# Side-chain variants of a minibinder against a YtkA-like protein

The target was a YtkA-like domain-containing protein from *Paraglaciecola*: MMNLAFNSEDSMVIDDYYKEGRAINLKIHKLQQAELLNISTKAQVFADYVEVIFISGAPENGEALTLDFHHSTQEFKDFSVTLLRDASGTYRAPFTEGVSGKWQISLHPFDGNWKIQKVISLPQATPFDLNP

The starting design was a 68-residue minibinder: SILGLEAALDAGEAAVRRYARENGIDPAKVERRLREIRRVFQERFPPDERFPQDDIEMFFTRRVNRLQ

In silico complex, binder last:
Amino acid sequence: MMNLAFNSEDSMVIDDYYKEGRAINLKIHKLQQAELLNISTKAQVFADYVEVIFISGAPENGEALTLDFHHSTQEFKDFSVTLLRDASGTYRAPFTEGVSGKWQISLHPFDGNWKIQKVISLPQATPFDLNP
Amino acid sequence: SILGLEAALDAGEAAVRRYARENGIDPAKVERRLREIRRVFQERFPPDERFPQDDIEMFFTRRVNRLQ
């Protein structure tokens, strides 16, 4: 004899894990596209702003880029910034959030087909590579 | 690195166990949550499905952090 309340709770758990696992898998194509485009960058995260410069593969149209900060354990700390290219070609954005701890940082166009990402502990005094 | 299904699950479980020990999370709750995640992933994904290691570790750790 089926228990409808039990089925509803199991479906929510199953859907959450499957949905998140699927999302994790589906990003692989974007990571591979970044490699094909020969994208290479250096990033530096300051206390209240971030800079990214392209070593190769910079977007030709100078489109704004999204930089995500995903905290390794505390999802509520996650935030994103919109980087704008300046006259020197450097992508920049301010932020007010605290950035201590271990983070996955990812760079991608807002509605594009590539992504690069790296796990890093912050703060750091020096630039780091952010590449495929 | 990009891992197949079983390696990804092993990596996520190892990351969570380390995190849980450091934060005093109840081992019985941790193991119950890990079994739950493994069951769903093994039922829903083929064995050759691929997962970036850093993403899967974060997924596991965030789910166990909620047990605090």

The site on the target combined a helical face, running from Ile14 to Leu31, with strand residues such as His70, Gln104 and Gln117 and an acidic region around Glu75 and Asp78. All structures and binding effects described here came from model predictions, and experiments might show otherwise.

## Step 1: Arginine 50 to glutamate

Changing binder arginine 50 to glutamate sent computed binding sharply down. Arg50 had rested against target Ile28 and made a backbone hydrogen bond to target Asn25. The variant could not be placed reliably on the target, leaving the cause unclear, and the start remained the running best.

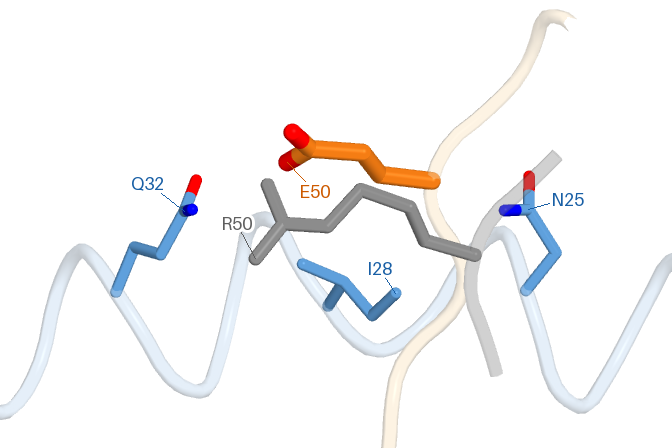
Arginine 50 (gray) to glutamate (orange), overlaid on the earlier design's pose, with target Asn25, Ile28 and Gln32 (blue). Only one of the repeated predictions is pictured each time, with dashes for its possible hydrogen bonds; the discussion ignores those that don't recur across predictions.

## Step 2: Glutamate 49 to alanine

With binder glutamate 49 changed to alanine, computed binding went up. In this loop, glutamate had packed against target Asn25 and hydrogen-bonded to it, whereas alanine hardly reached it. That bond may not have repaid the cost of stripping water from a carboxylate. The variant became the running best.

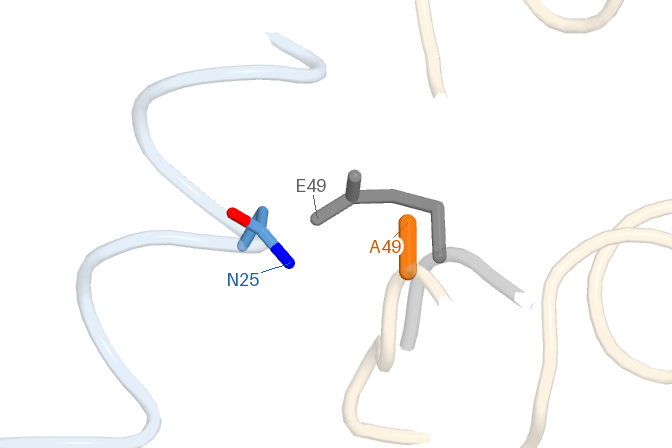
Glutamate 49 to alanine, beside target Asn25.

## Step 3: Phenylalanine 45 to isoleucine

Changing binder phenylalanine 45 to isoleucine was expected to give a weaker binder. The ring had extended from the loop across target Tyr18, Gly21 and Arg22. Isoleucine missed Arg22, and binder Pro52 lost contact with target Ile24. The smaller, branched side chain probably covered this helix less well, and Phe45 stayed.

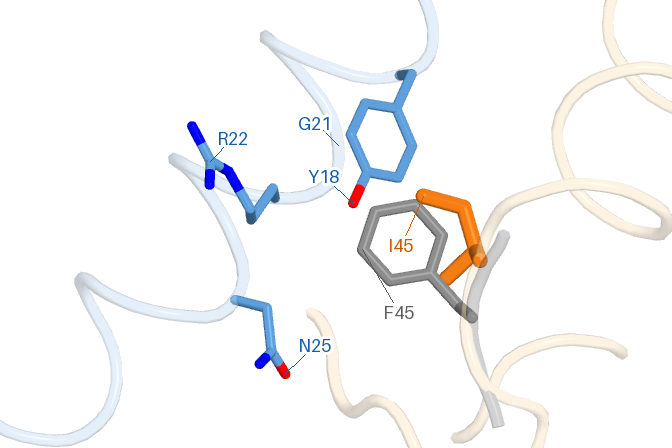
Phenylalanine 45 to isoleucine, with target Tyr18, Gly21 and Arg22.

## Step 4: Phenylalanine 45 to leucine, aspartate 55 to tyrosine

When binder phenylalanine 45 became leucine and aspartate 55 became tyrosine, computed binding went far down. The pair removed both the loop's aromatic ring and a third-helix carboxylate that had bonded to target Lys27, Gln104 and Gln117. No dependable complex emerged, neither change could be blamed alone, and both were dropped.

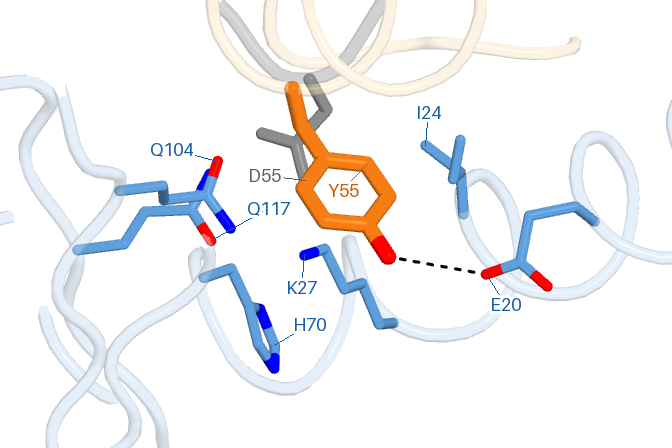
Aspartate 55 to tyrosine, with target Ile24, Lys27, Gln104 and Gln117.

## Step 5: Arginine 50 to glutamate, isoleucine 56 to methionine

A design combining arginine 50 to glutamate with isoleucine 56 to methionine was expected to be a stronger binder, and became the running best. Binder Glu50 kept the backbone bond to target Asn25 but left target Ile28. In the binder's third helix, flexible Met56 settled against target Ile24, which isoleucine had only grazed. This packing may explain the contrast with step 1, although binder Ala49 was now also present.

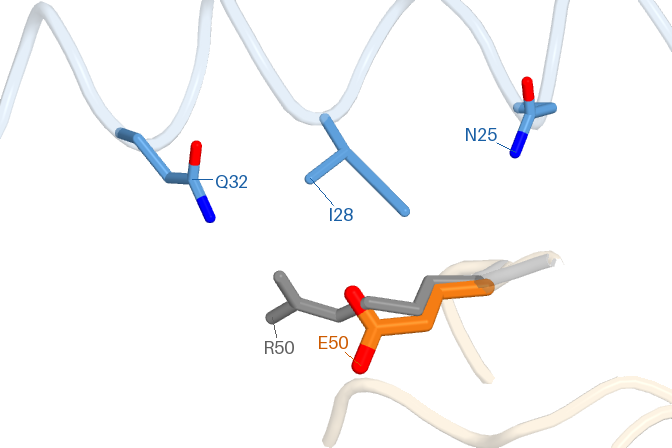
Arginine 50 to glutamate, near target Asn25, Ile28 and Gln32.

## Step 6: Aspartate 55 to asparagine

Computed binding went down on changing binder aspartate 55 to asparagine. The neutral amide still touched target Ile24 and hydrogen-bonded to target Gln104 and Gln117, but lost the packing and salt bridge with target Lys27. Because the two side chains are similar in shape, charge was the likely difference. Asp55 was retained.

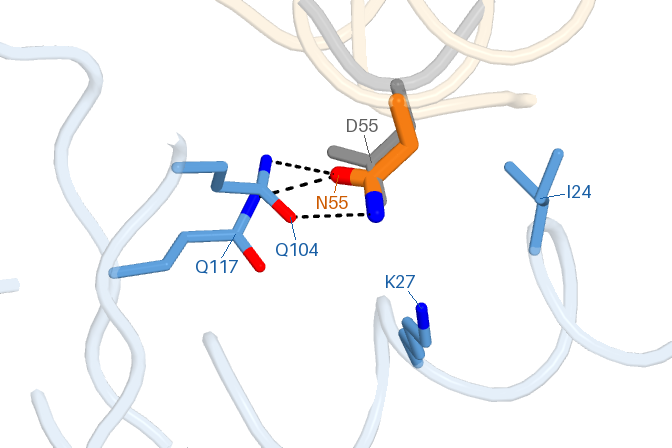
Aspartate 55 to asparagine, among target Ile24, Lys27, Gln104 and Gln117.

## Step 7: Proline 52 to leucine, arginine 62 to threonine

Changing binder proline 52 to leucine and arginine 62 to threonine left computed binding about level. Leucine kept target Ile28 and traded target Ile24 for Lys27 and Leu31. Threonine gave up salt bridges to target Glu75 and Asp78 and a hydrogen bond to the target His71 backbone. Binder Arg63 gained bridges to target Glu20 and Glu75, perhaps compensating. Neither change was kept.

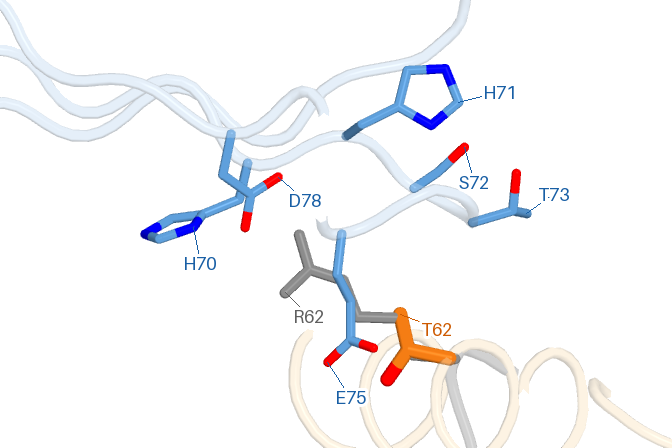
Arginine 62 to threonine, with target His71, Thr73, Glu75 and Asp78.

## Step 8: Lysine 29 to arginine, arginine 63 to alanine

A much weaker binder was expected after changing lysine 29 to arginine and arginine 63 to alanine. Binder position 29 had no lasting target contact either way. Binder Ala63 lost the salt bridge to target Asp16 and most contact with target Tyr17, while neighboring Arg62 lost its bridge to target Glu75. These losses implicated the alanine without isolating it, and the pair was discarded.

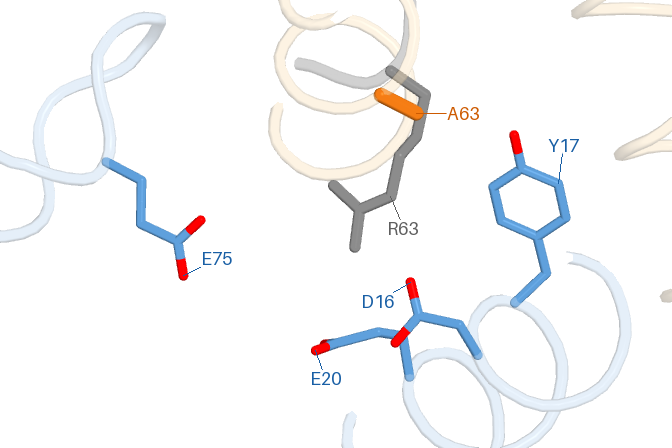
Arginine 63 to alanine, with target Asp16, Tyr17, Glu20 and Glu75.

## Step 9: Valine 16 to alanine, alanine 49 to leucine

Changing binder valine 16 to alanine and alanine 49 to leucine moved computed binding up. Position 16, in the first helix, made no persistent target contact. Leu49 restored packing against target Asn25 without a charge, and binder Phe51 gained contact with target Gly21. The added packing plausibly helped, though neither change was tested alone. Both entered the running best.

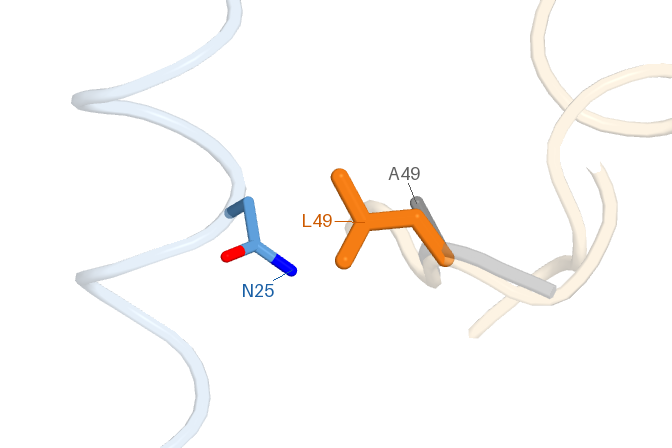
Alanine 49 to leucine, beside target Asn25.

## Step 10: Proline 52 to tyrosine, aspartate 55 to tyrosine

With binder proline 52 and aspartate 55 both changed to tyrosine, computed binding went steeply down. Tyr52 reached target Leu31 and Gln117 but left Ile24. Tyr55 lay against target Lys27 and Gln104 without the former salt bridge or hydrogen bond to them. Extra bulk apparently could not replace those interactions, and the running best stood.

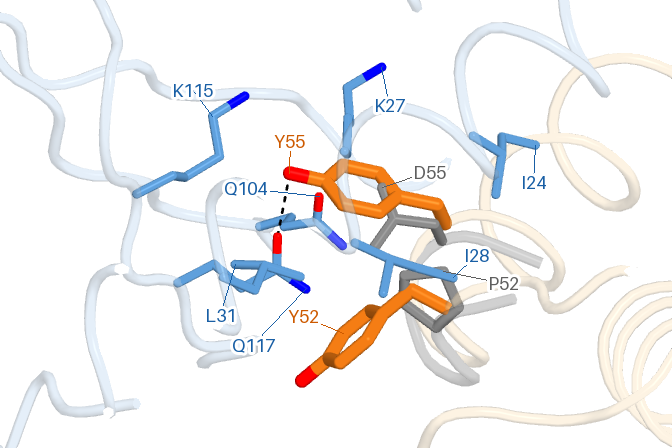
Proline 52 and aspartate 55 to tyrosine, with target Ile24, Lys27, Leu31, Gln104 and Gln117.

## Step 11: Asparagine 65 to valine

Binder asparagine 65 to valine made little difference to computed binding. Near the end of the third helix, a hydrogen bond to the backbone of target Thr73 gave way to packing on the same residue. The trade seemed even and was not adopted.

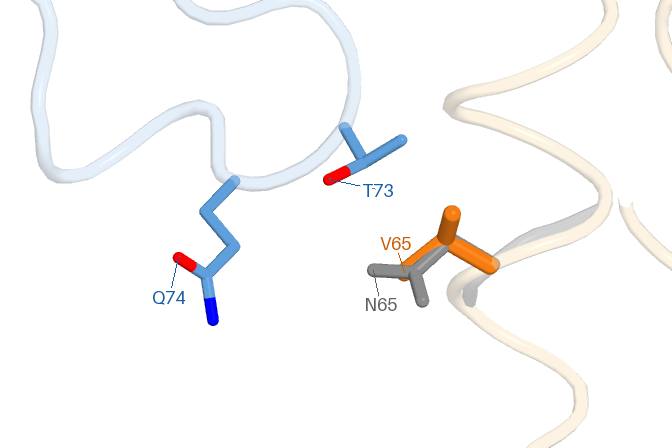
Asparagine 65 to valine, near target Thr73 and Gln74.

## Step 12: Glutamate 50 to histidine, phenylalanine 51 to leucine

The binder with glutamate 50 changed to histidine and phenylalanine 51 to leucine was expected to bind about equally well. His50 preserved the strand's backbone bond to target Asn25. Leu51 lost target Gly21 but still covered Ile24 and Asn25, and binder Arg66 gained a salt bridge to target Asp16. Neither change was carried forward.

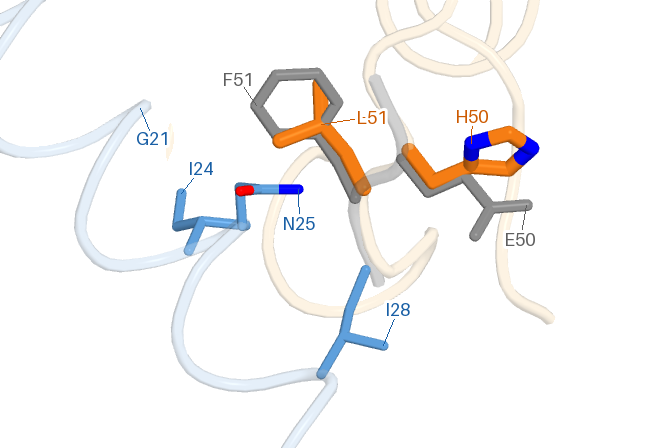
Glutamate 50 to histidine and phenylalanine 51 to leucine, with target Gly21, Ile24, Asn25 and Ile28.

## Step 13: Glutamate 50 to phenylalanine, aspartate 55 to tyrosine

Pairing binder glutamate 50 to phenylalanine with aspartate 55 to tyrosine brought computed binding down. Phe50 maintained the backbone bond, whereas Tyr55 again lacked the bridge to target Lys27 and the hydrogen bond to target Gln104. Given step 6, the missing carboxylate was the likelier cause. The pair was set aside.

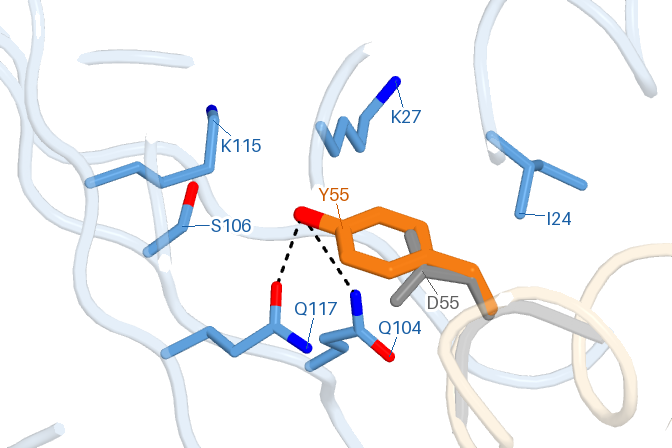
Aspartate 55 to tyrosine, near target Lys27, Gln104 and Gln117.

## Step 14: Arginine 63 to glutamate

Computed binding held roughly steady when binder arginine 63 became glutamate. The bridge to target Asp16 disappeared, as did a hydrogen bond from binder Arg33 to target Tyr17, but Glu63 still leaned on that tyrosine. Alongside step 8, this suggested that packing mattered more than charge here. The running best kept Arg63.

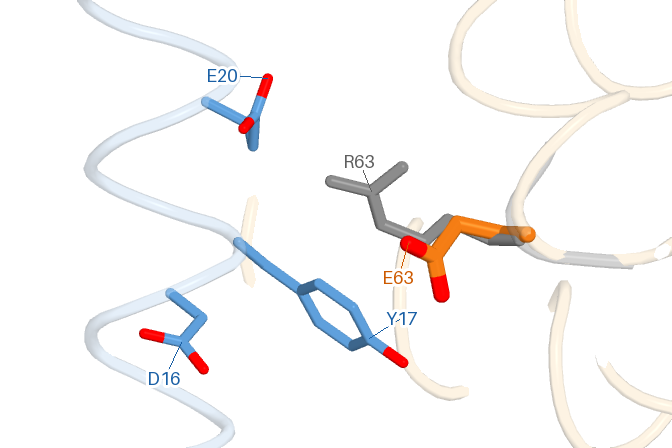
Arginine 63 to glutamate, with target Asp16, Tyr17 and Glu20.

## Step 15: Leucine 49 to tyrosine, methionine 58 to histidine

Changing binder leucine 49 to tyrosine and methionine 58 to histidine was expected to yield a far weaker binder. Tyr49 still met target Asn25. In the third helix, His58 touched target His70 and Ser72 but no longer Gln104, and binder Arg33 lost its bond to target Tyr17. A polar ring may have fitted less well than flexible methionine, although the tyrosine could also have contributed. Both were rejected.

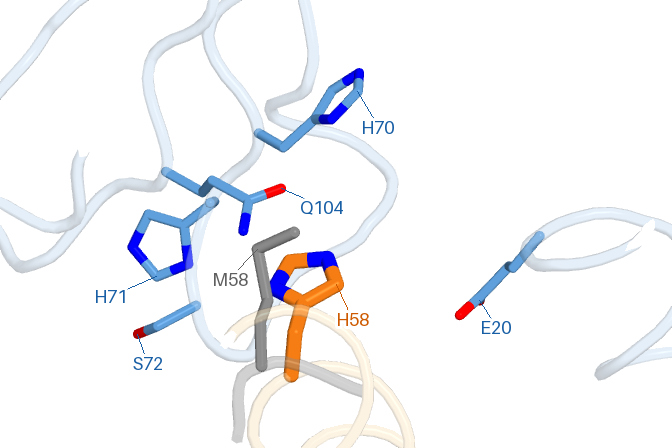
Methionine 58 to histidine, with target His70, Ser72 and Gln104.

## Step 16: Arginine 33 to glycine

Binder arginine 33 to glycine left computed binding essentially unchanged. The second helix lost a hydrogen bond to target Tyr17, which therefore appeared dispensable. The change was not retained.

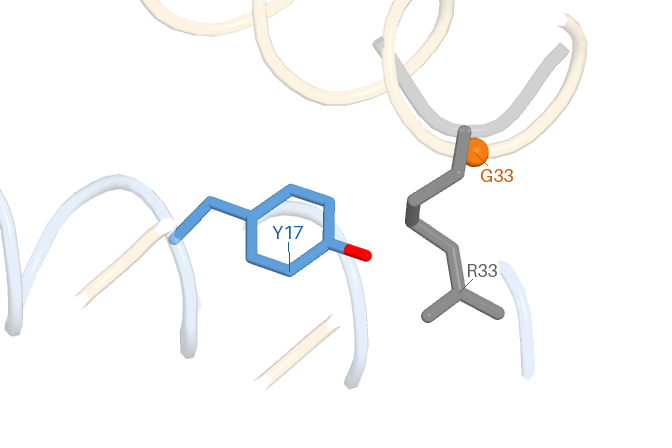
Arginine 33 to glycine, beside target Tyr17.

## The overall best design

The step 9 design ranked highest and was expected to be a much stronger binder than the start: SILGLEAALDAGEAAARRYARENGIDPAKVERRLREIRRVFQERFPPDLEFPQDDMEMFFTRRVNRLQ

It carried valine 16 to alanine, glutamate 49 to leucine, arginine 50 to glutamate and isoleucine 56 to methionine, and its interface was predicted with confidence.

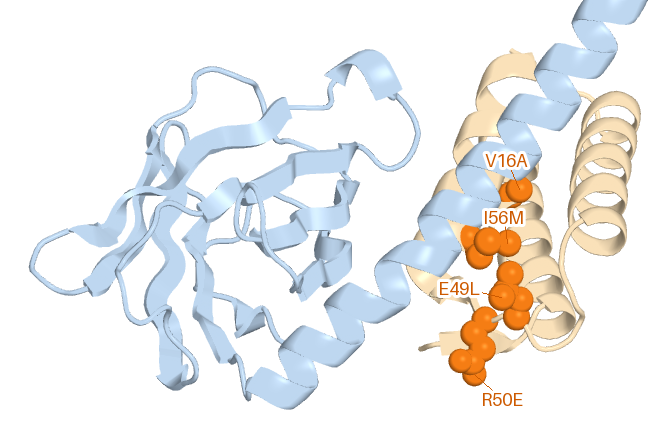
The final complex, with the target pale blue, the binder pale orange and side chains differing from the start as orange spheres.

## What the predictions favored

Along the target's helical face, the predictions favored nonpolar cover: an aromatic ring at binder position 45, an uncharged alanine or leucine at 49, and probably methionine at 56 against target Ile24. Binder Phe41 and Phe59 also lined this face but were never varied. The clearest polar preference was aspartate at binder position 55, paired with target Lys27. Paired changes also pointed to keeping methionine at binder position 58 and a side chain at 63 long enough to reach target Tyr17.

Binder position 50, which bonded through its backbone, accepted different side chains depending on context, and positions 33, 51 and 65 showed some latitude. The predictions argued against isoleucine at 45 or loss of the charge at 55 and, less certainly, against histidine at 58 or alanine at 63.